# Antibody Fv design against an IS5 family transposase from Halobacteria

Target sequence: MASLRRLAWMCRNLAKQHVDDPDVPAAPDGADGYAQWTQIALILFRVELEKSLRETEDYLNEMPGVLAVFDLDEAPHYSSFCRWENEYRMRELRRLLRA

Starting Fv, with heavy (HC) and light (LC) chains each numbered sequentially: VH: QVKLVQSGAEVKKPGASVKVSCKASGYTFTSSLLAWVRQAPGQGLEWIGEINPRRGKTNYAQKFQGRATMTADTSTSTVYMELSSLRSEDTAVYYCARVQKGDLSLLVWGQGTTVTVSS VL: DIQMTQSPSSLSASVGDRVTITCQASQDIIKQVNWYQQKPGKAPKLLIYYSDKLQSGVPSRFSGSGSGTDYTFTISSLQPEDIATYYCQQAFDDYDTFGGGTKVEIK

The two are predicted to dock like this:
Amino acid sequence: MASLRRLAWMCRNLAKQHVDDPDVPAAPDGADGYAQWTQIALILFRVELEKSLRETEDYLNEMPGVLAVFDLDEAPHYSSFCRWENEYRMRELRRLLRA
Amino acid sequence: QVKLVQSGAEVKKPGASVKVSCKASGYTFTSSLLAWVRQAPGQGLEWIGEINPRRGKTNYAQKFQGRATMTADTSTSTVYMELSSLRSEDTAVYYCARVQKGDLSLLVWGQGTTVTVSS
Amino acid sequence: DIQMTQSPSSLSASVGDRVTITCQASQDIIKQVNWYQQKPGKAPKLLIYYSDKLQSGVPSRFSGSGSGTDYTFTISSLQPEDIATYYCQQAFDDYDTFGGGTKVEIK
Repeated sequence: MASLRRLAWMCRNLAKQHVDDPDVPAAPDGADGYAQWTQIALILFRVELEKSLRETEDYLNEMPGVLAVFDLDEAPHYSSFCRWENEYRMRELRRLLRA
Repeated sequence: QVKLVQSGAEVKKPGASVKVSCKASGYTFTSSLLAWVRQAPGQGLEWIGEINPRRGKTNYAQKFQGRATMTADTSTSTVYMELSSLRSEDTAVYYCARVQKGDLSLLVWGQGTTVTVSS
Repeated sequence: DIQMTQSPSSLSASVGDRVTITCQASQDIIKQVNWYQQKPGKAPKLLIYYSDKLQSGVPSRFSGSGSGTDYTFTISSLQPEDIATYYCQQAFDDYDTFGGGTKVEIK
């Protein structure tokens, strides 16, 4: 995919279709908590980019407009990605990218 | 009251540069991207680019890459857009607009700045 | 770049008529379309976002629809104050693109 904003939108749409509560604010408790759709969207974004956890955090912060698609002011710390990717069934999430 | 107030009209000669300002008030300046859109007389809207005032990062349409430069001054809550190597086809009204999170729509617009490029 | 082909470029209609304006994107933009109204000498005004969401304070005679590549903006009953030029905008790509505009006039 040539466009990061296009990828961000696709990941957001796929994540919102996947969860029970797609209308929950992206970060209802600010940087301390993230909605399930936001976590999944960001995981899908990293997986498709094929970047490390730290690289993905840096990439999100450097590209104007991409965070806005995820309804965020700043990227989650890379340790959040690590925690989320251990909690989700990654094979199932990767299938969303093929549908 | 979210408000964007732009600098006044400019008359320039071909080859010169112009720098238009956009002062934001009524919201946290660093919380939103600002976009620049221009409109030549009798023509449609043309997106120039956007700036993240928090990080100073910019994204320009390919047509303006190398000619447009956007900067932000957080101490004055002001964004600047500079366009260099002006030509007559750069004659337009230049707008700044606040980018909405989530849908990236342009809800709040500045009043516009007329830039005229003539010999 | 994603091209937005807006049709028609102009139209004339009577007060009370249903007006339909279309934008076709050069590829699927997943409803990332916004619609603006612009009156002479004024900045554009957001009417519709995310293809079909009505901006707060905008009269309900304005609506939007569409998905994929084909998007439609409708004025259900044209009023004299709706004389303006209307633009679609895709917000899907890294670089935003506006349609060419549709000038709406009263007969």

All structures were modeled rather than measured, so every binding effect is a prediction.

## HC N52T, HC K57R and LC F92L

Against the parent sequence, this candidate was predicted to bind less well. No reliable pose emerged, leaving its contacts unknown. HC Asn52 had grazed target Pro64, HC Lys57 had paired with target Glu62, and LC Phe92 had packed against target Arg6 and Trp9. Arginine kept the charge, so losing the aromatic ring was one plausible cost.

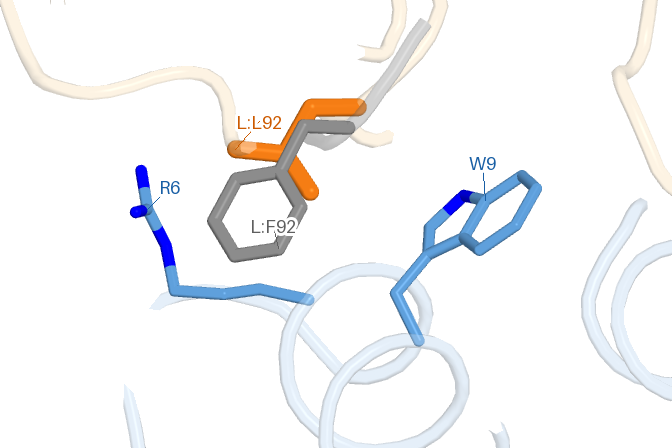
LC F92L near target Arg6 and Trp9, with the old side chain gray, the new one orange and target residues blue. In every panel, a dashed line is a polar contact in that particular model; a bond that most other predictions lack is treated as absent in the text.

## LC F92W and LC D93T

With these CDR-L3 mutations, the Fv was expected to bind less readily, and its placement was uncertain. LC Asp93 had hydrogen-bonded to target Ser3 and formed a salt bridge with target Arg6, which neutral threonine could not reproduce. Tryptophan may also have crowded the space LC Phe92 filled.

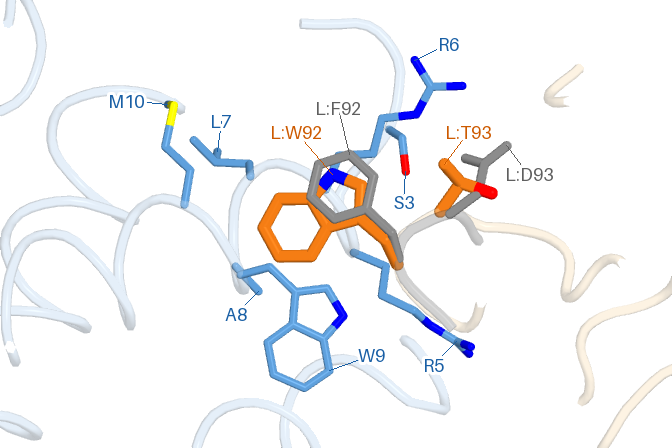
LC F92W and D93T overlaid on the parent pose near target Ser3, Arg6 and Trp9.

## HC E50Q, HC R55K and HC N59T

Predicted binding after these CDR-H2 mutations was reduced, with no dependable pose. HC Glu50 had formed a salt bridge with target Arg5, HC Arg55 had hydrogen-bonded to target Asn61, and HC Asn59 had rested on target Pro64. Removing the charge facing target Arg5 was a likely, though unisolated, cause.

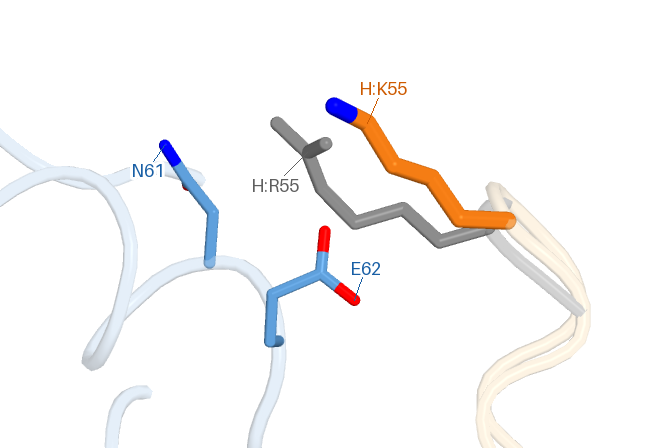
HC R55K overlaid on the parent pose near target Asn61 and Glu62.

## HC L33Q, LC F92N and LC D94L

Modeling this candidate suggested poorer binding and left its position unresolved. Polar amides replaced hydrophobic groups that had covered target Pro64 (HC Leu33) and target Arg6 and Trp9 (LC Phe92). Conversely, leucine replaced LC Asp94, a hydrogen-bond partner of target Ser3 and the Arg5 backbone. Each swap arguably mismatched its surroundings.

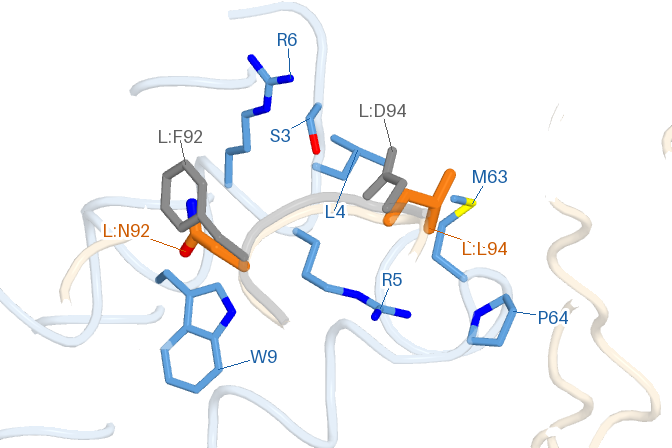
LC D94L and F92N overlaid on the parent pose near target Ser3, Arg5, Arg6 and Trp9.

## LC Q32L and LC A91V

This pair appeared highly beneficial to predicted binding and entered the parent sequence. LC Leu32 packed on target Trp9 as glutamine had, but with a nonpolar surface suited to the indole. LC Val91 kept its backbone hydrogen bond to target Trp9 and added one to target Arg5, as did the LC Asp94 backbone. Together, the mutations may have seated CDR-L3 more snugly.

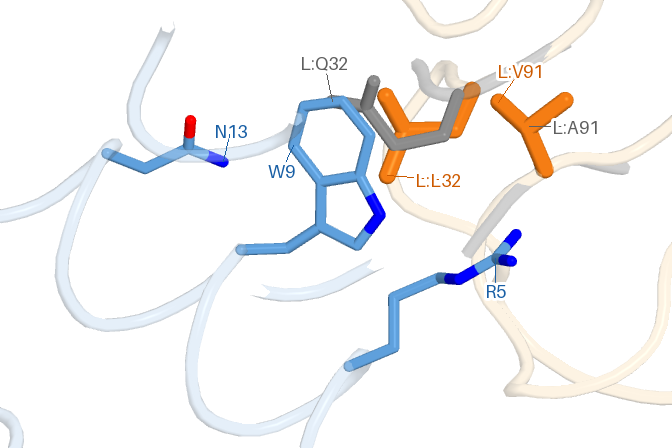
LC A91V and Q32L beside target Arg5, Trp9 and Asn13.

## HC G102R, LC Y50L and LC F92G

The prediction here was much weaker binding than the parent's, without a credible pose. HC Gly102 had hydrogen-bonded through its backbone to target Arg12 and Ala68, and arginine would have brought bulk and like charge to that close approach. LC F92G removed the ring against target Arg6 and Trp9, while LC Tyr50 had only brushed target Asn13.

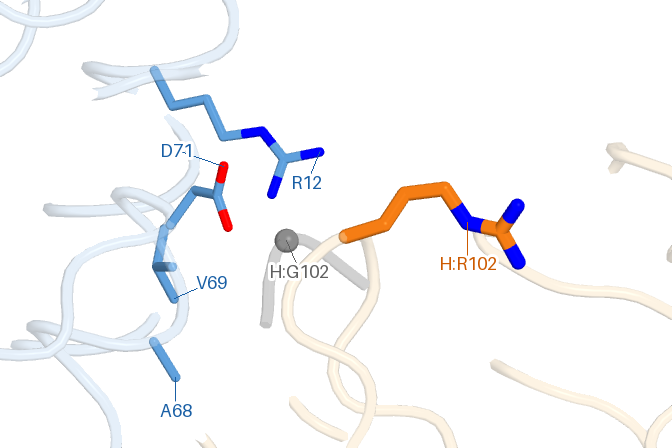
HC G102R near target Arg12, Ala68, Val69 and Asp71.

## HC N52M and HC L104I

Relative to the parent, these mutations were predicted to make a far poorer binder, which could not be placed reliably. HC Asn52 had packed on target Pro64, while HC Leu104 had nestled among target Arg5, Trp9, Ala68 and Val69. Isoleucine branches closer to the backbone and may have fitted that pocket badly.

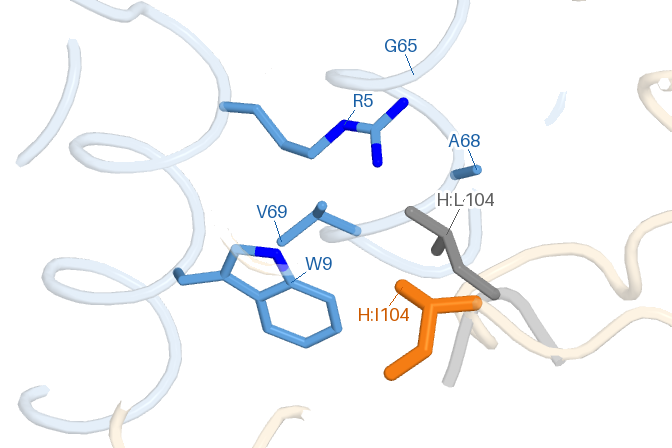
HC L104I overlaid on the parent pose among target Arg5, Trp9, Ala68 and Val69.

## HC L104A, LC D93E and LC D94Y

Carrying these mutations, the Fv was expected to bind far less readily, and no convincing complex formed in the model. Alanine probably underfilled the HC Leu104 pocket. Glutamate lengthened the LC Asp93 side chain that had paired with target Arg6, and tyrosine put a bulky ring where LC Asp94 had hydrogen-bonded to target Ser3.

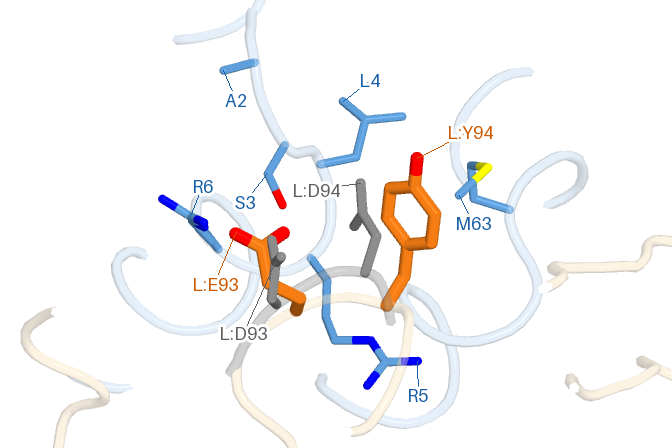
LC D94Y and D93E overlaid on the parent pose near target Ser3, Arg5 and Arg6.

## HC K101R and LC Y50N

Computed binding after this pair was essentially unchanged, and the parent stayed. HC Arg101 kept lysine's salt bridge to target Asp73 and added one to target Asp71, while its packing shifted from target Ala68 toward Leu72 and Asp73. LC Asn50 lost tyrosine's faint touch on target Asn13. The extra ion pair brought no evident net gain.

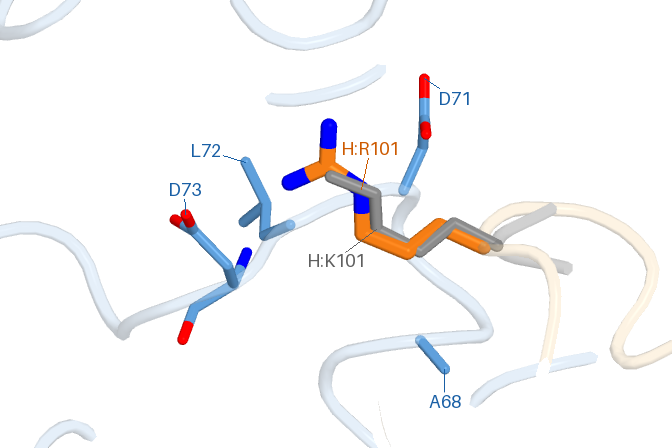
HC K101R beside target Ala68, Asp71, Leu72 and Asp73.

## HC E50K and LC L32W

Modeling these mutations suggested far poorer binding, with no trustworthy pose. Lysine reversed the charge of HC Glu50, probably turning attraction to target Arg5 into repulsion. Tryptophan greatly enlarged LC Leu32, which had lain against target Trp9, but its own effect could not be separated.

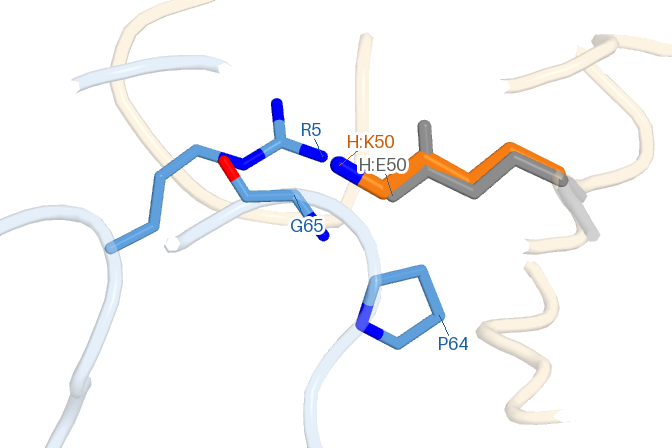
HC E50K overlaid on the parent pose near target Arg5, Pro64 and Gly65.

## HC L33S, HC G102S and LC D96I

This combination appeared strongly detrimental to predicted binding and gave no settled pose. Isoleucine could not sustain the salt bridge from LC Asp96 to target Arg5, and HC Ser33 offered little to cover target Pro64. Even serine may have disturbed the backbone bonds from HC Gly102 to target Arg12 and Ala68.

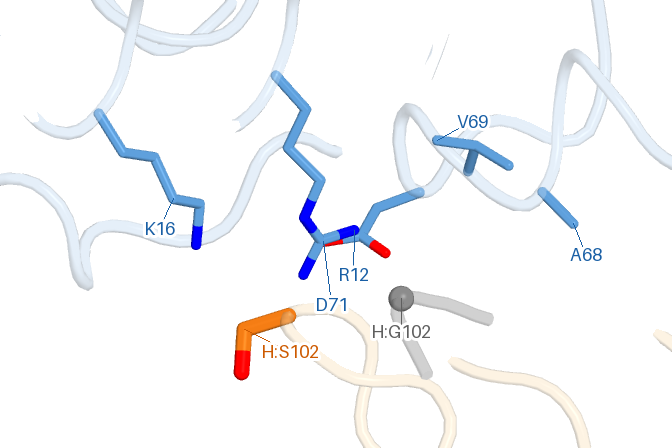
HC G102S near target Arg12, Ala68 and Val69.

## HC N52M, HC K57A and HC L106M

The predicted call was improved binding, and this candidate became the parent. HC Met52 packed on target Pro64 and newly reached Asp73. HC Ala57 gave up lysine's salt bridge to target Glu62 but still touched it and gained Pro64, suggesting that nonpolar cover suited this patch. HC Arg54 gained packing on target Asp73, while HC Arg55 lost its hydrogen bond to target Asn61. HC position 106 made no steady contact before or after. With methionine tolerated at HC position 52, HC L104I became the likelier cause of their earlier joint setback.

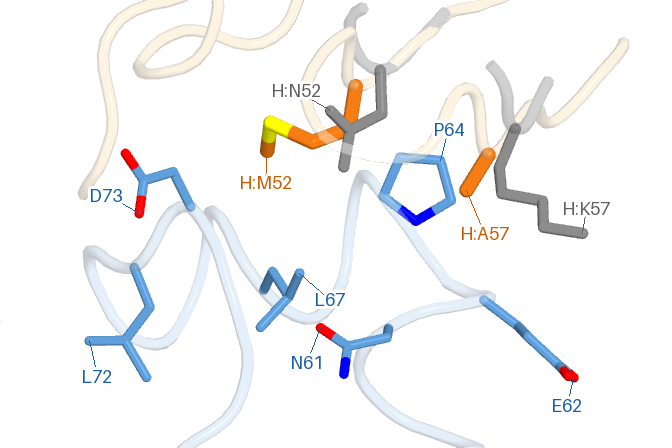
HC K57A and N52M beside target Glu62, Pro64 and Asp73.

## HC L33I, HC A57V and HC L104I

Against the new parent, this candidate was predicted to bind far worse, and its pose was indeterminate. Each mutation introduced a beta-branched side chain, at HC positions 33 and 57 beside target Pro64 and at HC position 104 beside target Trp9. The recurrence of HC L104I suggested that shape mattered as well as hydrophobicity.

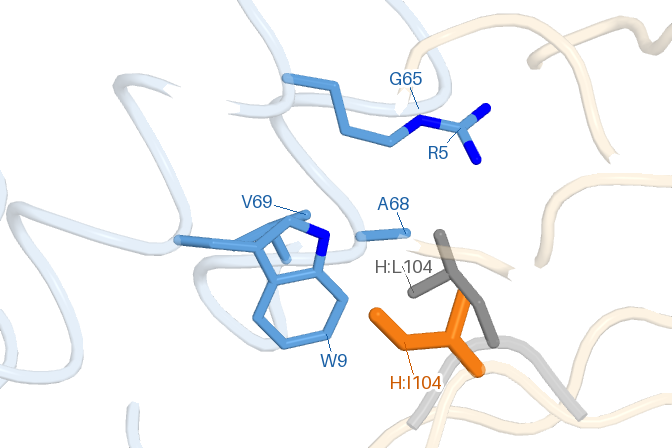
HC L104I overlaid on the parent pose among target Arg5, Trp9, Gly65, Ala68 and Val69.

## HC L33R, HC R55L and LC F92L

With these mutations, the Fv was expected to bind much less readily and could not be positioned with confidence. HC Arg33 would have put a charge against target Pro64, near Arg5. HC Leu55 replaced the arginine lying on target Asn61, and LC F92L again removed the ring against target Arg6 and Trp9.

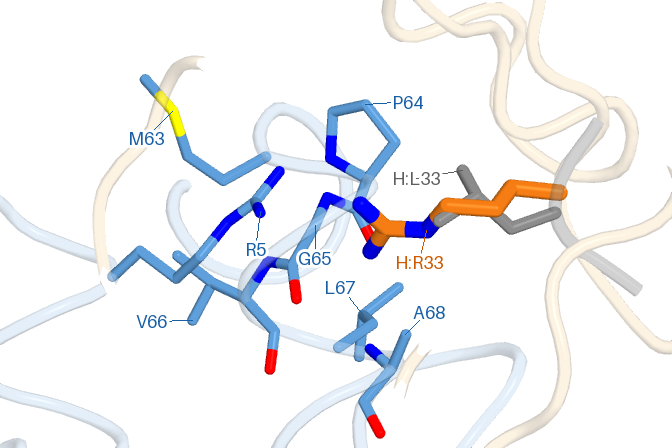
HC L33R overlaid on the parent pose near target Arg5, Pro64 and Gly65.

## HC T28N, HC D103E and LC L32Y

Predicted binding after these mutations was improved, and all were kept. LC Tyr32 preserved leucine's packing on target Trp9 and added a hydrogen bond to target Asn13, making it the likeliest contributor. HC position 28 still lacked steady contacts, and HC Glu103 only skimmed target Trp9, as aspartate had. HC Ser31 gained packing on target Asp73.

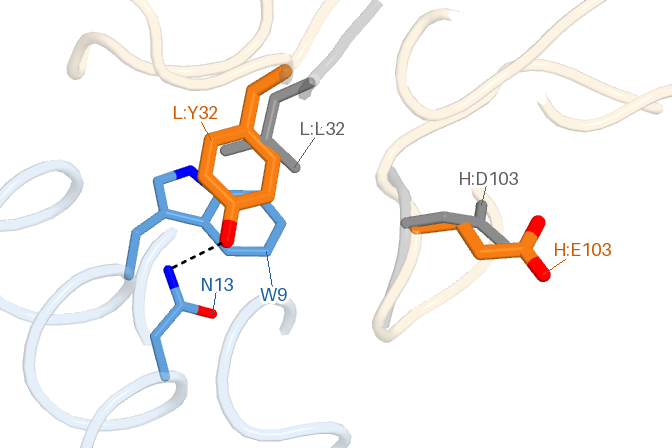
LC L32Y and HC D103E beside target Trp9 and Asn13.

## Final design and target preferences

The best design carried HC T28N, N52M, K57A, D103E and L106M with LC Q32Y and A91V. It had a confidently modeled interface and was predicted to bind far better than the starting Fv.

Final sequence: VH: QVKLVQSGAEVKKPGASVKVSCKASGYNFTSSLLAWVRQAPGQGLEWIGEIMPRRGATNYAQKFQGRATMTADTSTSTVYMELSSLRSEDTAVYYCARVQKGELSMLVWGQGTTVTVSS VL: DIQMTQSPSSLSASVGDRVTITCQASQDIIKYVNWYQQKPGKAPKLLIYYSDKLQSGVPSRFSGSGSGTDYTFTISSLQPEDIATYYCQQVFDDYDTFGGGTKVEIK

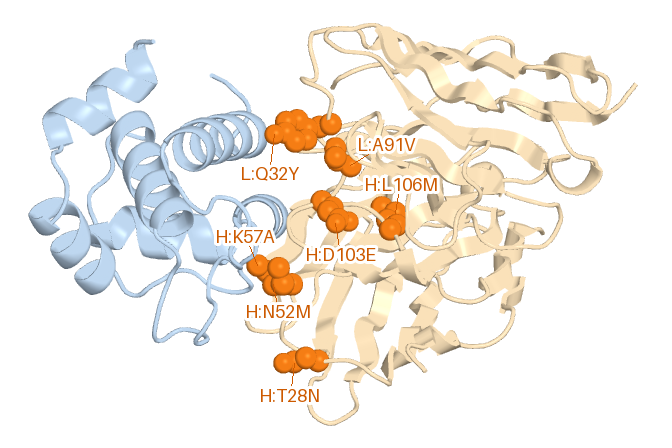
The final complex, with the target pale blue, the binder pale orange and side chains differing from the start as orange spheres.

The predictions favored acidic partners for target Arg5 (HC Glu50 and LC Asp96) and Arg6 (LC Asp93), with LC Asp94 bonding to target Ser3. Around target Trp9, they favored leucine at HC 104, phenylalanine at LC 92, valine at LC 91 and a tyrosine at LC 32 that also reached target Asn13. Target Pro64 suited nonpolar cover from HC Leu33, Met52 and Ala57, while HC Arg54 and Arg55 complemented the acidic target loop at Asp73 and Glu74.

Because mutations were tested in groups, individual preferences remained inferences. The predictions argued against removing or reversing the charges facing target Arg5 and Arg6, adding a side chain at HC Gly102, or replacing HC Leu33, HC Leu104 or LC Phe92, even with similar hydrophobic residues.